Designing a minibinder against MobC

The binder covers a long, mostly helical surface of MobC, a plasmid mobilization relaxosome protein from Micrococcus. Valines and leucines line this surface, with charged residues among them. The 91-residue minibinder lays its first two helices and nearby loops along it.

Target sequence: MTASTTKSERARRQRTVYSKRLELRLTERQLQLASETAQRLSAIRGKRVTVSDYVRLLIDDGGRGLVQRLERISQSPAGTLTQADADRVVAALQEVRDEVRRVGHNVNQMTVRAHQAKQVVDDLDEVKASLSQIDAHVLDAAKTFLGYEGTDEDEG

Starting binder: MAKKLNKKNWSKEEIKEFDKIAIEVVKLLVKTYLRAKAIADALKGISGKTKEIKKELKEIQKLNKDIKNGLLENAETEEGKKEIKKLIKEL

Modelled complex:
């Protein structure tokens, strides 16, 4: 049984006043990513999370953690990652290369065959599905080998 | 890929559908390359593997570029061409 915060402690939580201003110029991609993340957070919380709210969360909770993760990754000596781990990552990259090469062959075959639109569109849908599987595999390898702690483990 | 699909007998709807799916494929190619690059960057400095990792990343980048350009050459709608060009410019 977790004793919740006492009533007097909760009643003392005031609305936060934001007395300082920061203006950021963002690329279109950066703004899109921030907006999408805020939208997902809104859905999780059941109330609106603005882009500004999301940036504040990053400052409060995420910025130091990100630096720690990047420093940990950049400071991994060869002895921390085993040669077997490195060999597995190289093999994974080689698998990605081979799958992308196969996609390129399939796209080239579509143009050589000069077929009906439905067949070309169906073939391209299969390429899309294959790339989605490759992307998921690469992400999983990155989480496993780079020490990224998968938080939710929601695999599609 | 300089080869072109013969779309003489395609309807306008079929042309649009190709461009829509081509955009989705290009997005996945960009995403896959960026993740492969992140893996390669995180492993820099591992003795004996740096050259091999760079070789594989370069080959993935080359294959990826060829596919994206081939899809751009076969996109016919202005919206499709514009979106694919934008995605190619993003890393």
């Amino acid at each position: 049984m977790t004793a919740s915060t006492t009533k007097s402690e909760r009643a003392r939580r005031q609305r936060t006043v934001y007395s300082k201003r920061l203006e950021l110029r963002l690329t279109e991609r950066q703004l899109q990513l921030a907006s999408e993340t805020a939208q997902r957070l809104s859905a999780i919380r059941g109330k609106r999370v603005t882009v500004s709210d999301y940036v504040r969360l990053l400052i409060d909770d995420g910025g130091r953690g990100l630096v720690q993760r990047l420093e940990r990754i950049s400071q991994s000596p060869a002895g921390t990652l085993t040669q077997a781990d490195a060999d597995r990552v190289v093999a994974a990259l080689q698998e990605v290369r081979d799958e992308v090469r196969r996609v390129g062959h399939n796209v080239n075959q579509m143009t050589v065959r000069a077929h009906q639109a439905k067949q070309v569109v169906d073939d391209l849908d299969e390429v899309k599905a294959s790339l989605s599987q490759i992307d998921a595999h690469v992400l999983d390898a990155a989480k496993t080998f780079l020490g990224y702690e998968g938080t939710d483990e929601d695999e599609g | 890929m300089a080869k072109k699909l013969n779309k003489k007998n395609w309807s306008k709807e079929e042309i649009k559908e190709f461009d829509k799916i081509a955009i989705e494929v290009v997005k996945l190619l960009v995403k896959t390359y960026l993740r492969a690059k992140a893996i390669a960057d995180a492993l820099k400095g591992i003795s004996g593997k740096t050259k091999e990792i760079k070789k594989e990343l370069k080959e993935i980048q080359k294959l990826n570029k060829d596919i994206k350009n081939g899809l751009l050459e076969n996109a016919e709608t202005e919206e499709g061409k514009k979106e694919i060009k934008k995605l190619i410019k993003e890393l």

All structures and binding effects here are computed predictions, not experimental findings. Each trial mutates the parent, meaning the best design so far, and is compared with it. Mutations always refer to binder residues.

Q: Trial 1 makes E24->D + L29->F + E59->P. Is the predicted effect on affinity enhancing, neutral or detrimental?

A: Detrimental, so the parent stays. In the parent, helix 1 residues E24 and L29 form a salt bridge with target K128 and touch target L131, respectively. E59 in helix 2 meets target R97 and pairs with target R101. The variant cannot be placed reliably. Proline may disrupt helix 2, but the three effects are not separated.

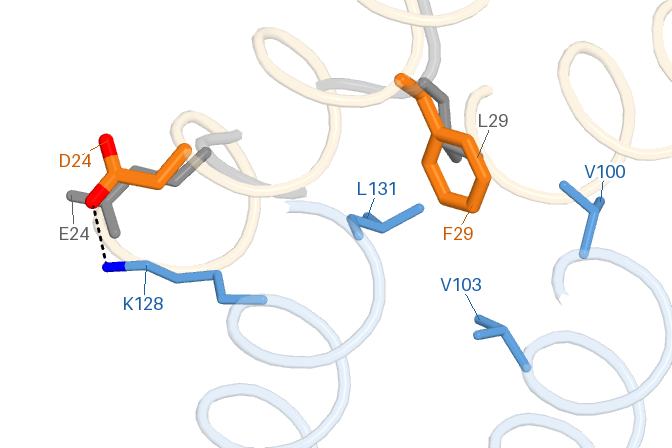
E24->D and L29->F near target V100, V103, K128 and L131, with old side chains gray, new ones orange and target residues blue. Throughout, dashed lines are the polar contacts of just the one model drawn; the text goes by what most predictions agree on, which may be fewer bonds.

Q: In trial 2, how does R35->E + A36->R + E90->K bind compared with the parent?

A: It is predicted to bind far more weakly and is dropped. In the parent's helix 1, R35 pairs with target D135 and touches target L139, while A36 grazes target L93 and V138. Binder E90, in helix 3, has no stable contact. No dependable pose emerges for the variant. Charge repulsion at 35 and crowding at 36 are plausible causes.

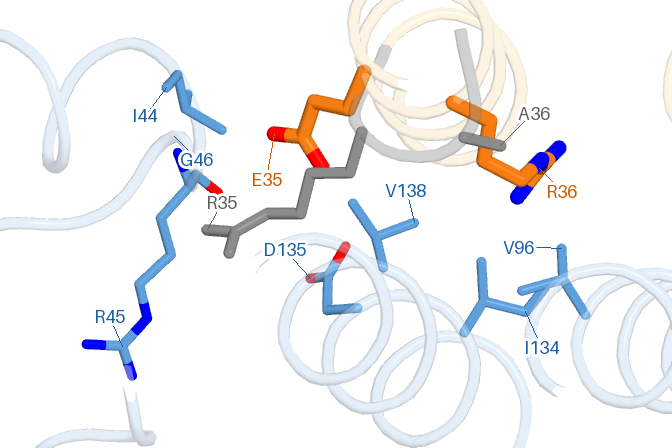
R35->E and A36->R, with target residues including V96, I134, D135 and V138.

Q: Would swapping the parent for trial 3, A2->K + I46->K + E90->Q, improve our hit?

A: Yes, it is a predicted improvement and becomes the parent. Binder loop residue 46 trades contact with target L81 for target I73, while binder positions 2 and 90 make no lasting contact before or after. Flexible lysine may suit this edge of the interface, but no single mutation can take the credit.

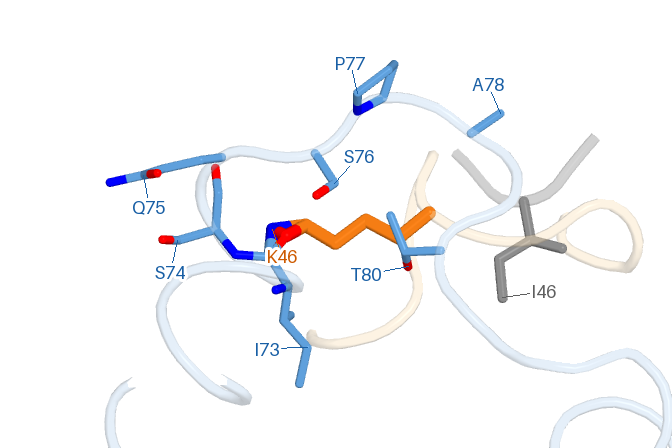
I46->K beside target residues including I73, P77 and T80.

Q: Should I prioritize trial 4, K68->A, when choosing binders to make?

A: Yes, predicted binding rises, and the mutation is carried forward. Neither side chain at this helix 2 position steadily touches the target. Elsewhere, binder I53 gains contact with target V89, and binder L63 with target R97. Alanine favors helices, so the benefit may be indirect.

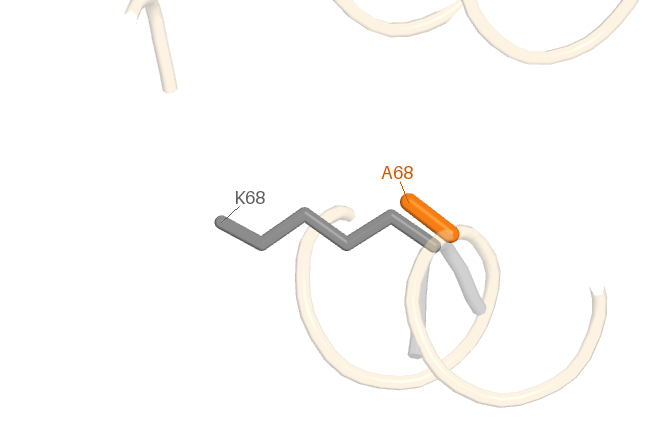
K68->A, with the old binder laid onto the new pose and no target residue close enough to draw.

Q: How does binding shift, if at all, with E14->D in trial 5?

A: It shows no real shift in the prediction, so the parent stays. Both acids at this helix 1 position rest against target A117, suggesting that glutamate's extra length is unnecessary.

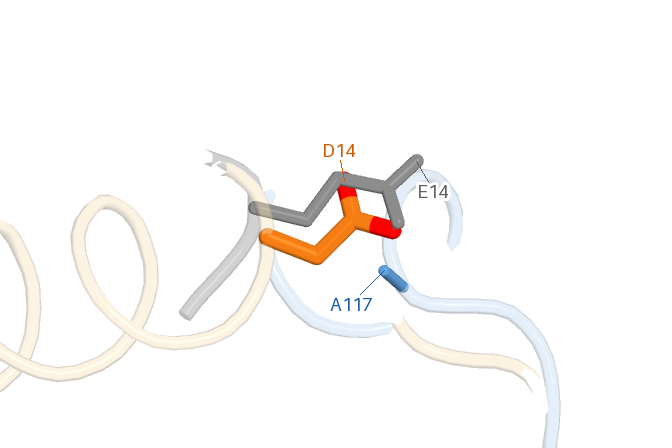
E14->D beside target A117.

Q: What is the binding outcome of trial 6, L5->K + K49->P + N64->K?

A: A large predicted reduction, and the variant is dropped. In the parent's loops, L5 sits against target T111 and V120, while K49 touches target A86 and pairs with target D87. N64 in helix 2 only brushes target V100. The variant's placement is uncertain. Charge near hydrophobic surface, a lost salt bridge or a stiffened loop could each contribute.

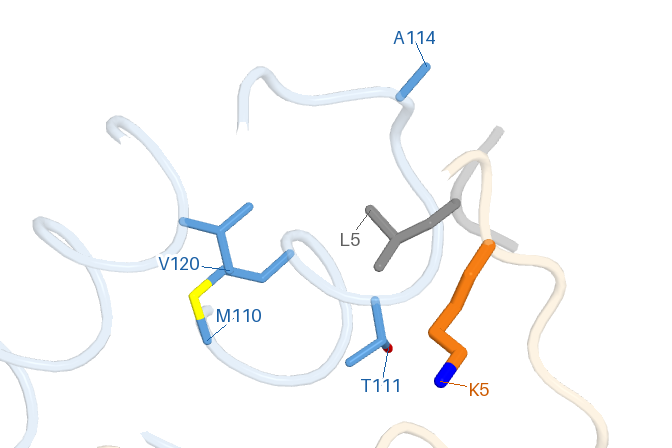
L5->K near target M110, T111, A114 and V120.

Q: Trial 7 makes T32->I. Is the predicted effect enhancing, neutral or detrimental?

A: Enhancing, and this becomes the parent. Threonine in helix 1 only skims target V96, L131, I134, D135 and V138, whereas isoleucine settles against L131, I134 and D135. A larger, nonpolar side chain probably fills this largely hydrophobic patch better. Binder R35 also gains packing against target D135, while binder L43 loses target F145.

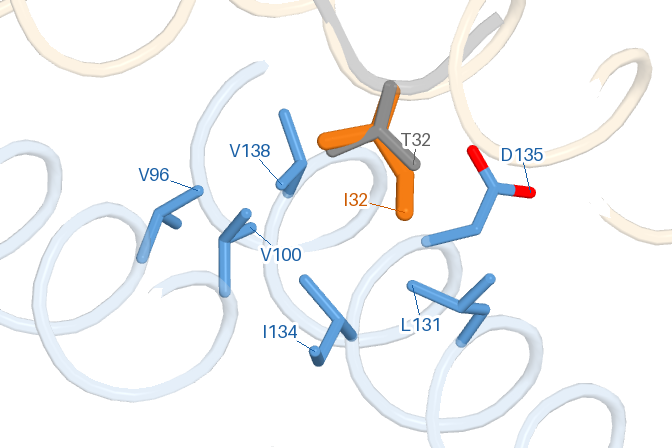
T32->I among target V96, V100, L131, I134, D135 and V138.

Q: In trial 8, how does E17->V bind compared with the parent?

A: It is modelled to bind about as well, and the parent stays. Either side chain in helix 1 touches target V121, so valine may simply replace the packing of glutamate's carbons. Among other shifts, binder I21 moves from target D125 to V121, and binder K31 loses its salt bridge to target D135.

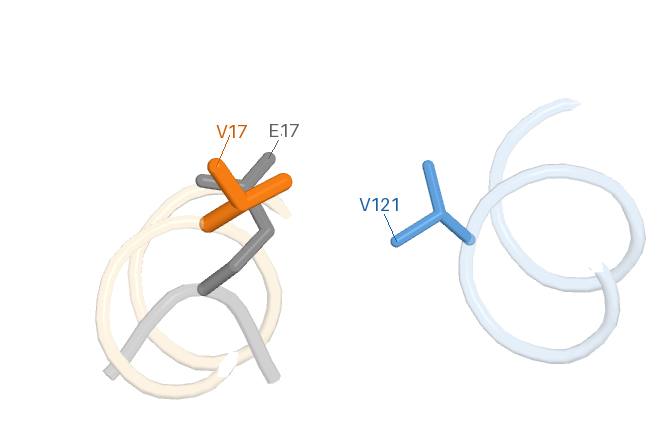
E17->V beside target V121.

Q: Would swapping the parent for trial 9, L63->D, improve our hit?

A: No, it is predicted to be a lateral change and is not kept. Leucine in helix 2 lies against target R97, V100 and R101. Aspartate keeps only R101 but forms a salt bridge with it. That pairing may offset the lost packing, along with lost contacts at binder M1 and K31.

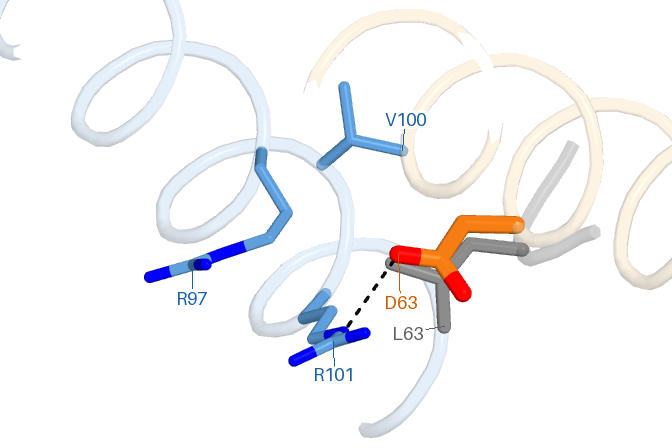
L63->D near target R97, V100 and R101.

Q: Should I prioritize trial 10, L5->V?

A: There is no particular reason to, since predicted binding is about unchanged. The parent stays. The shorter loop side chain keeps target T111 but no longer reaches target V120. Binder V25 gains contacts with target L124 and L131, which may compensate.

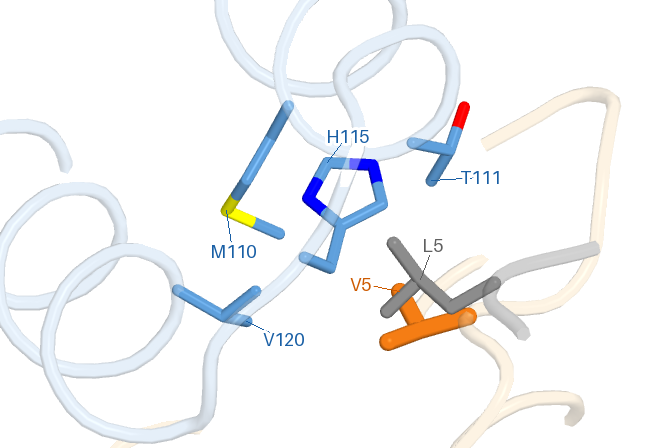
L5->V near target M110, T111, H115 and V120.

Q: How does binding shift, if at all, with F18->V + L43->A + I53->Y in trial 11?

A: Computed binding holds about level, so the parent stays. In helix 1, residue 18 keeps target V120 but loses L124. Residue 43 loses target L146 and now only grazes target L81 and V89. In helix 2, tyrosine 53 keeps target V89 and L93, adds V90 and hydrogen bonds to the backbone of target A86. Its gains may balance the two truncations, though none is tested alone.

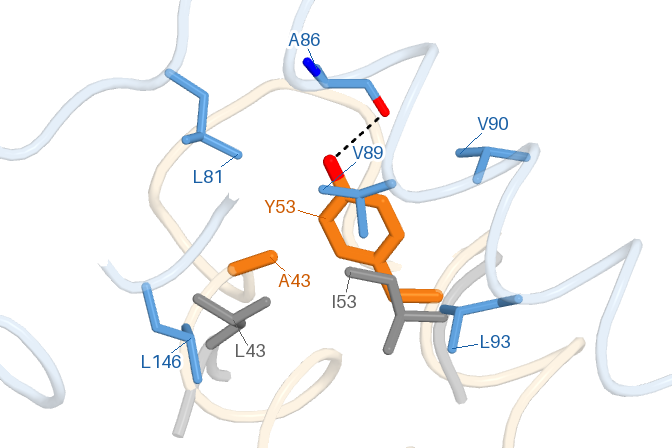
I53->Y and L43->A near target L81, A86, V89, V90, L93 and L146.

Q: What is the binding outcome of trial 12, E17->I + E24->D + E52->N?

A: No meaningful shift is predicted, and the parent stays. In helix 1, residue 17 still touches target V121 and residue 24 still pairs with target K128. Residue 52 in helix 2 keeps target V90. Since E24->D is tolerated here, the other two mutations look likelier causes of the loss in trial 1.

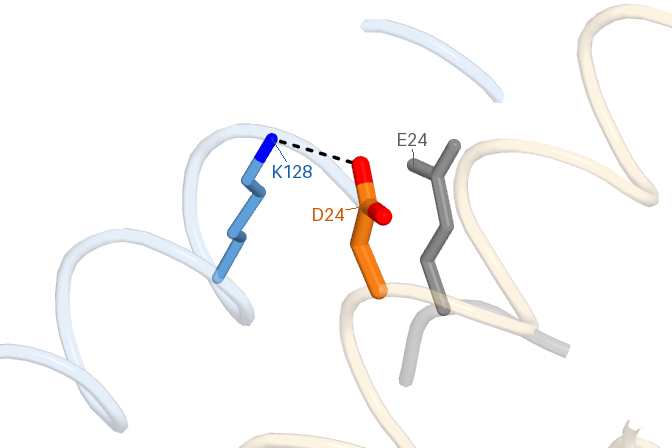
E24->D beside target K128.

Q: Trial 13 makes L28->V. Is the predicted effect enhancing, neutral or detrimental?

A: Neutral, so it is not kept. Leucine in helix 1 reaches target K128 and L131, while valine reaches only L131. Keeping that hydrophobic contact may be enough.

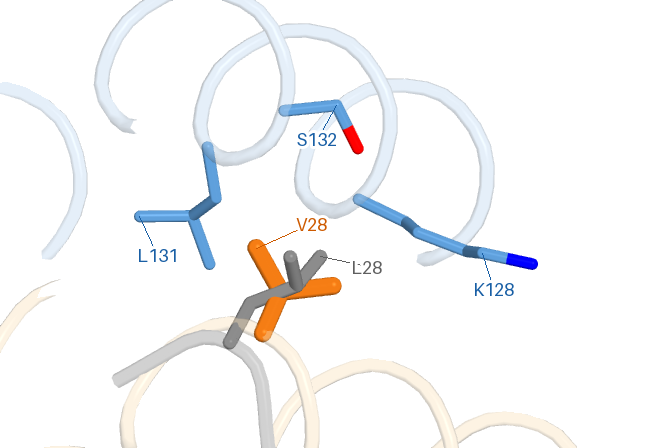
L28->V near target K128, L131 and S132.

Q: In trial 14, how does E24->Y bind compared with the parent?

A: It is expected to bind much as the parent does and is set aside. Tyrosine in helix 1 still lies against target K128 but gives up glutamate's salt bridge. The charge pair therefore seems dispensable, perhaps because the ring can rest along lysine's carbon chain.

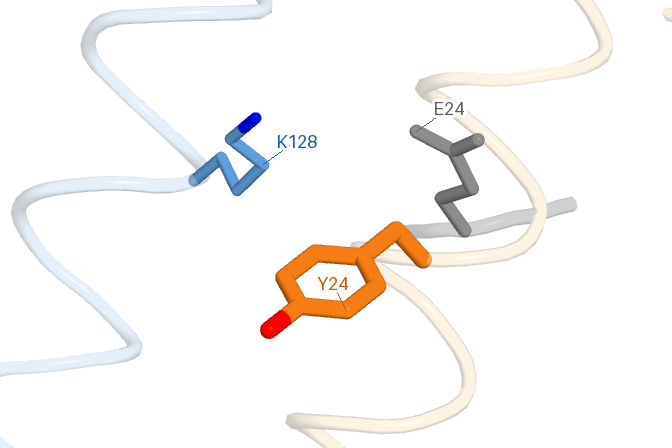
E24->Y beside target K128.

Q: Would swapping the parent for trial 15, L43->I, improve our hit?

A: No, the prediction is a sideways move, and the parent stays. Isoleucine in helix 1 keeps target L81 and V89 but loses L146. As in trial 11, reaching target L146 from here appears unnecessary.

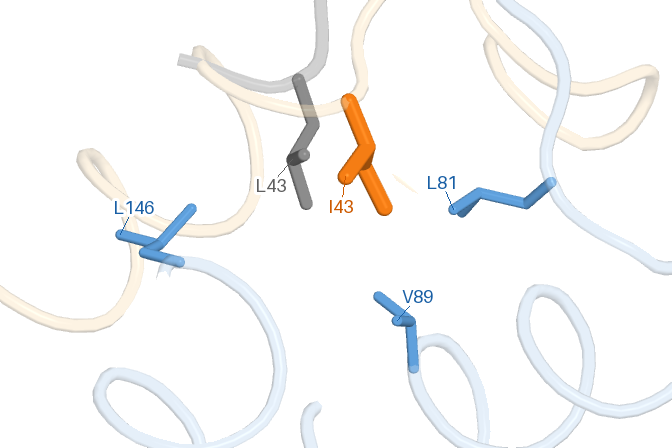
L43->I near target L81, V89 and L146.

The best design comes from trial 7 and carries A2->K + T32->I + I46->K + K68->A + E90->Q. It is predicted to bind far better than the start, with a confidently modelled interface.

Final binder: MKKKLNKKNWSKEEIKEFDKIAIEVVKLLVKIYLRAKAIADALKGKSGKTKEIKKELKEIQKLNKDIANGLLENAETEEGKKEIKKLIKQL

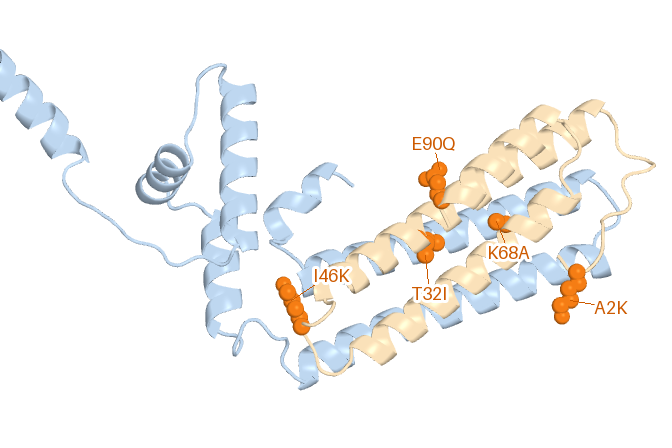
The final complex, with the target pale blue, the binder pale orange and side chains that differ from the start as orange spheres.

The predictions favor a long hydrophobic face flanked by complementary charges. On helix 1, binder F18, I21, V25, L28, L29 and I32 cover target V120, L124, V127, L131 and I134. Isoleucine at 32 gives the clearest gain at a contact position. On helix 2, binder I53, I60 and I67 follow the target from V89 to G104. Binder K31 and R35 pair with target D135, binder K49 with target D87, and binder E56 and E59 with target R97 and R101.

Away from direct contact, the predictions favor alanine over lysine at binder position 68. Lysines at 2 and 46 with glutamine at 90 are supported only as a set. Binder positions 14, 17, 24 and 63 accept the alternatives tried singly, and 5, 28 and 43 accept similar hydrophobic residues, all without gain.

The changes to avoid are inferred from combined mutations, so each remains a suspect: proline at binder position 49 or 59, an acid at 35 facing target D135, extra bulk at 29 or 36, and lysine against hydrophobic surface at 5 or 64.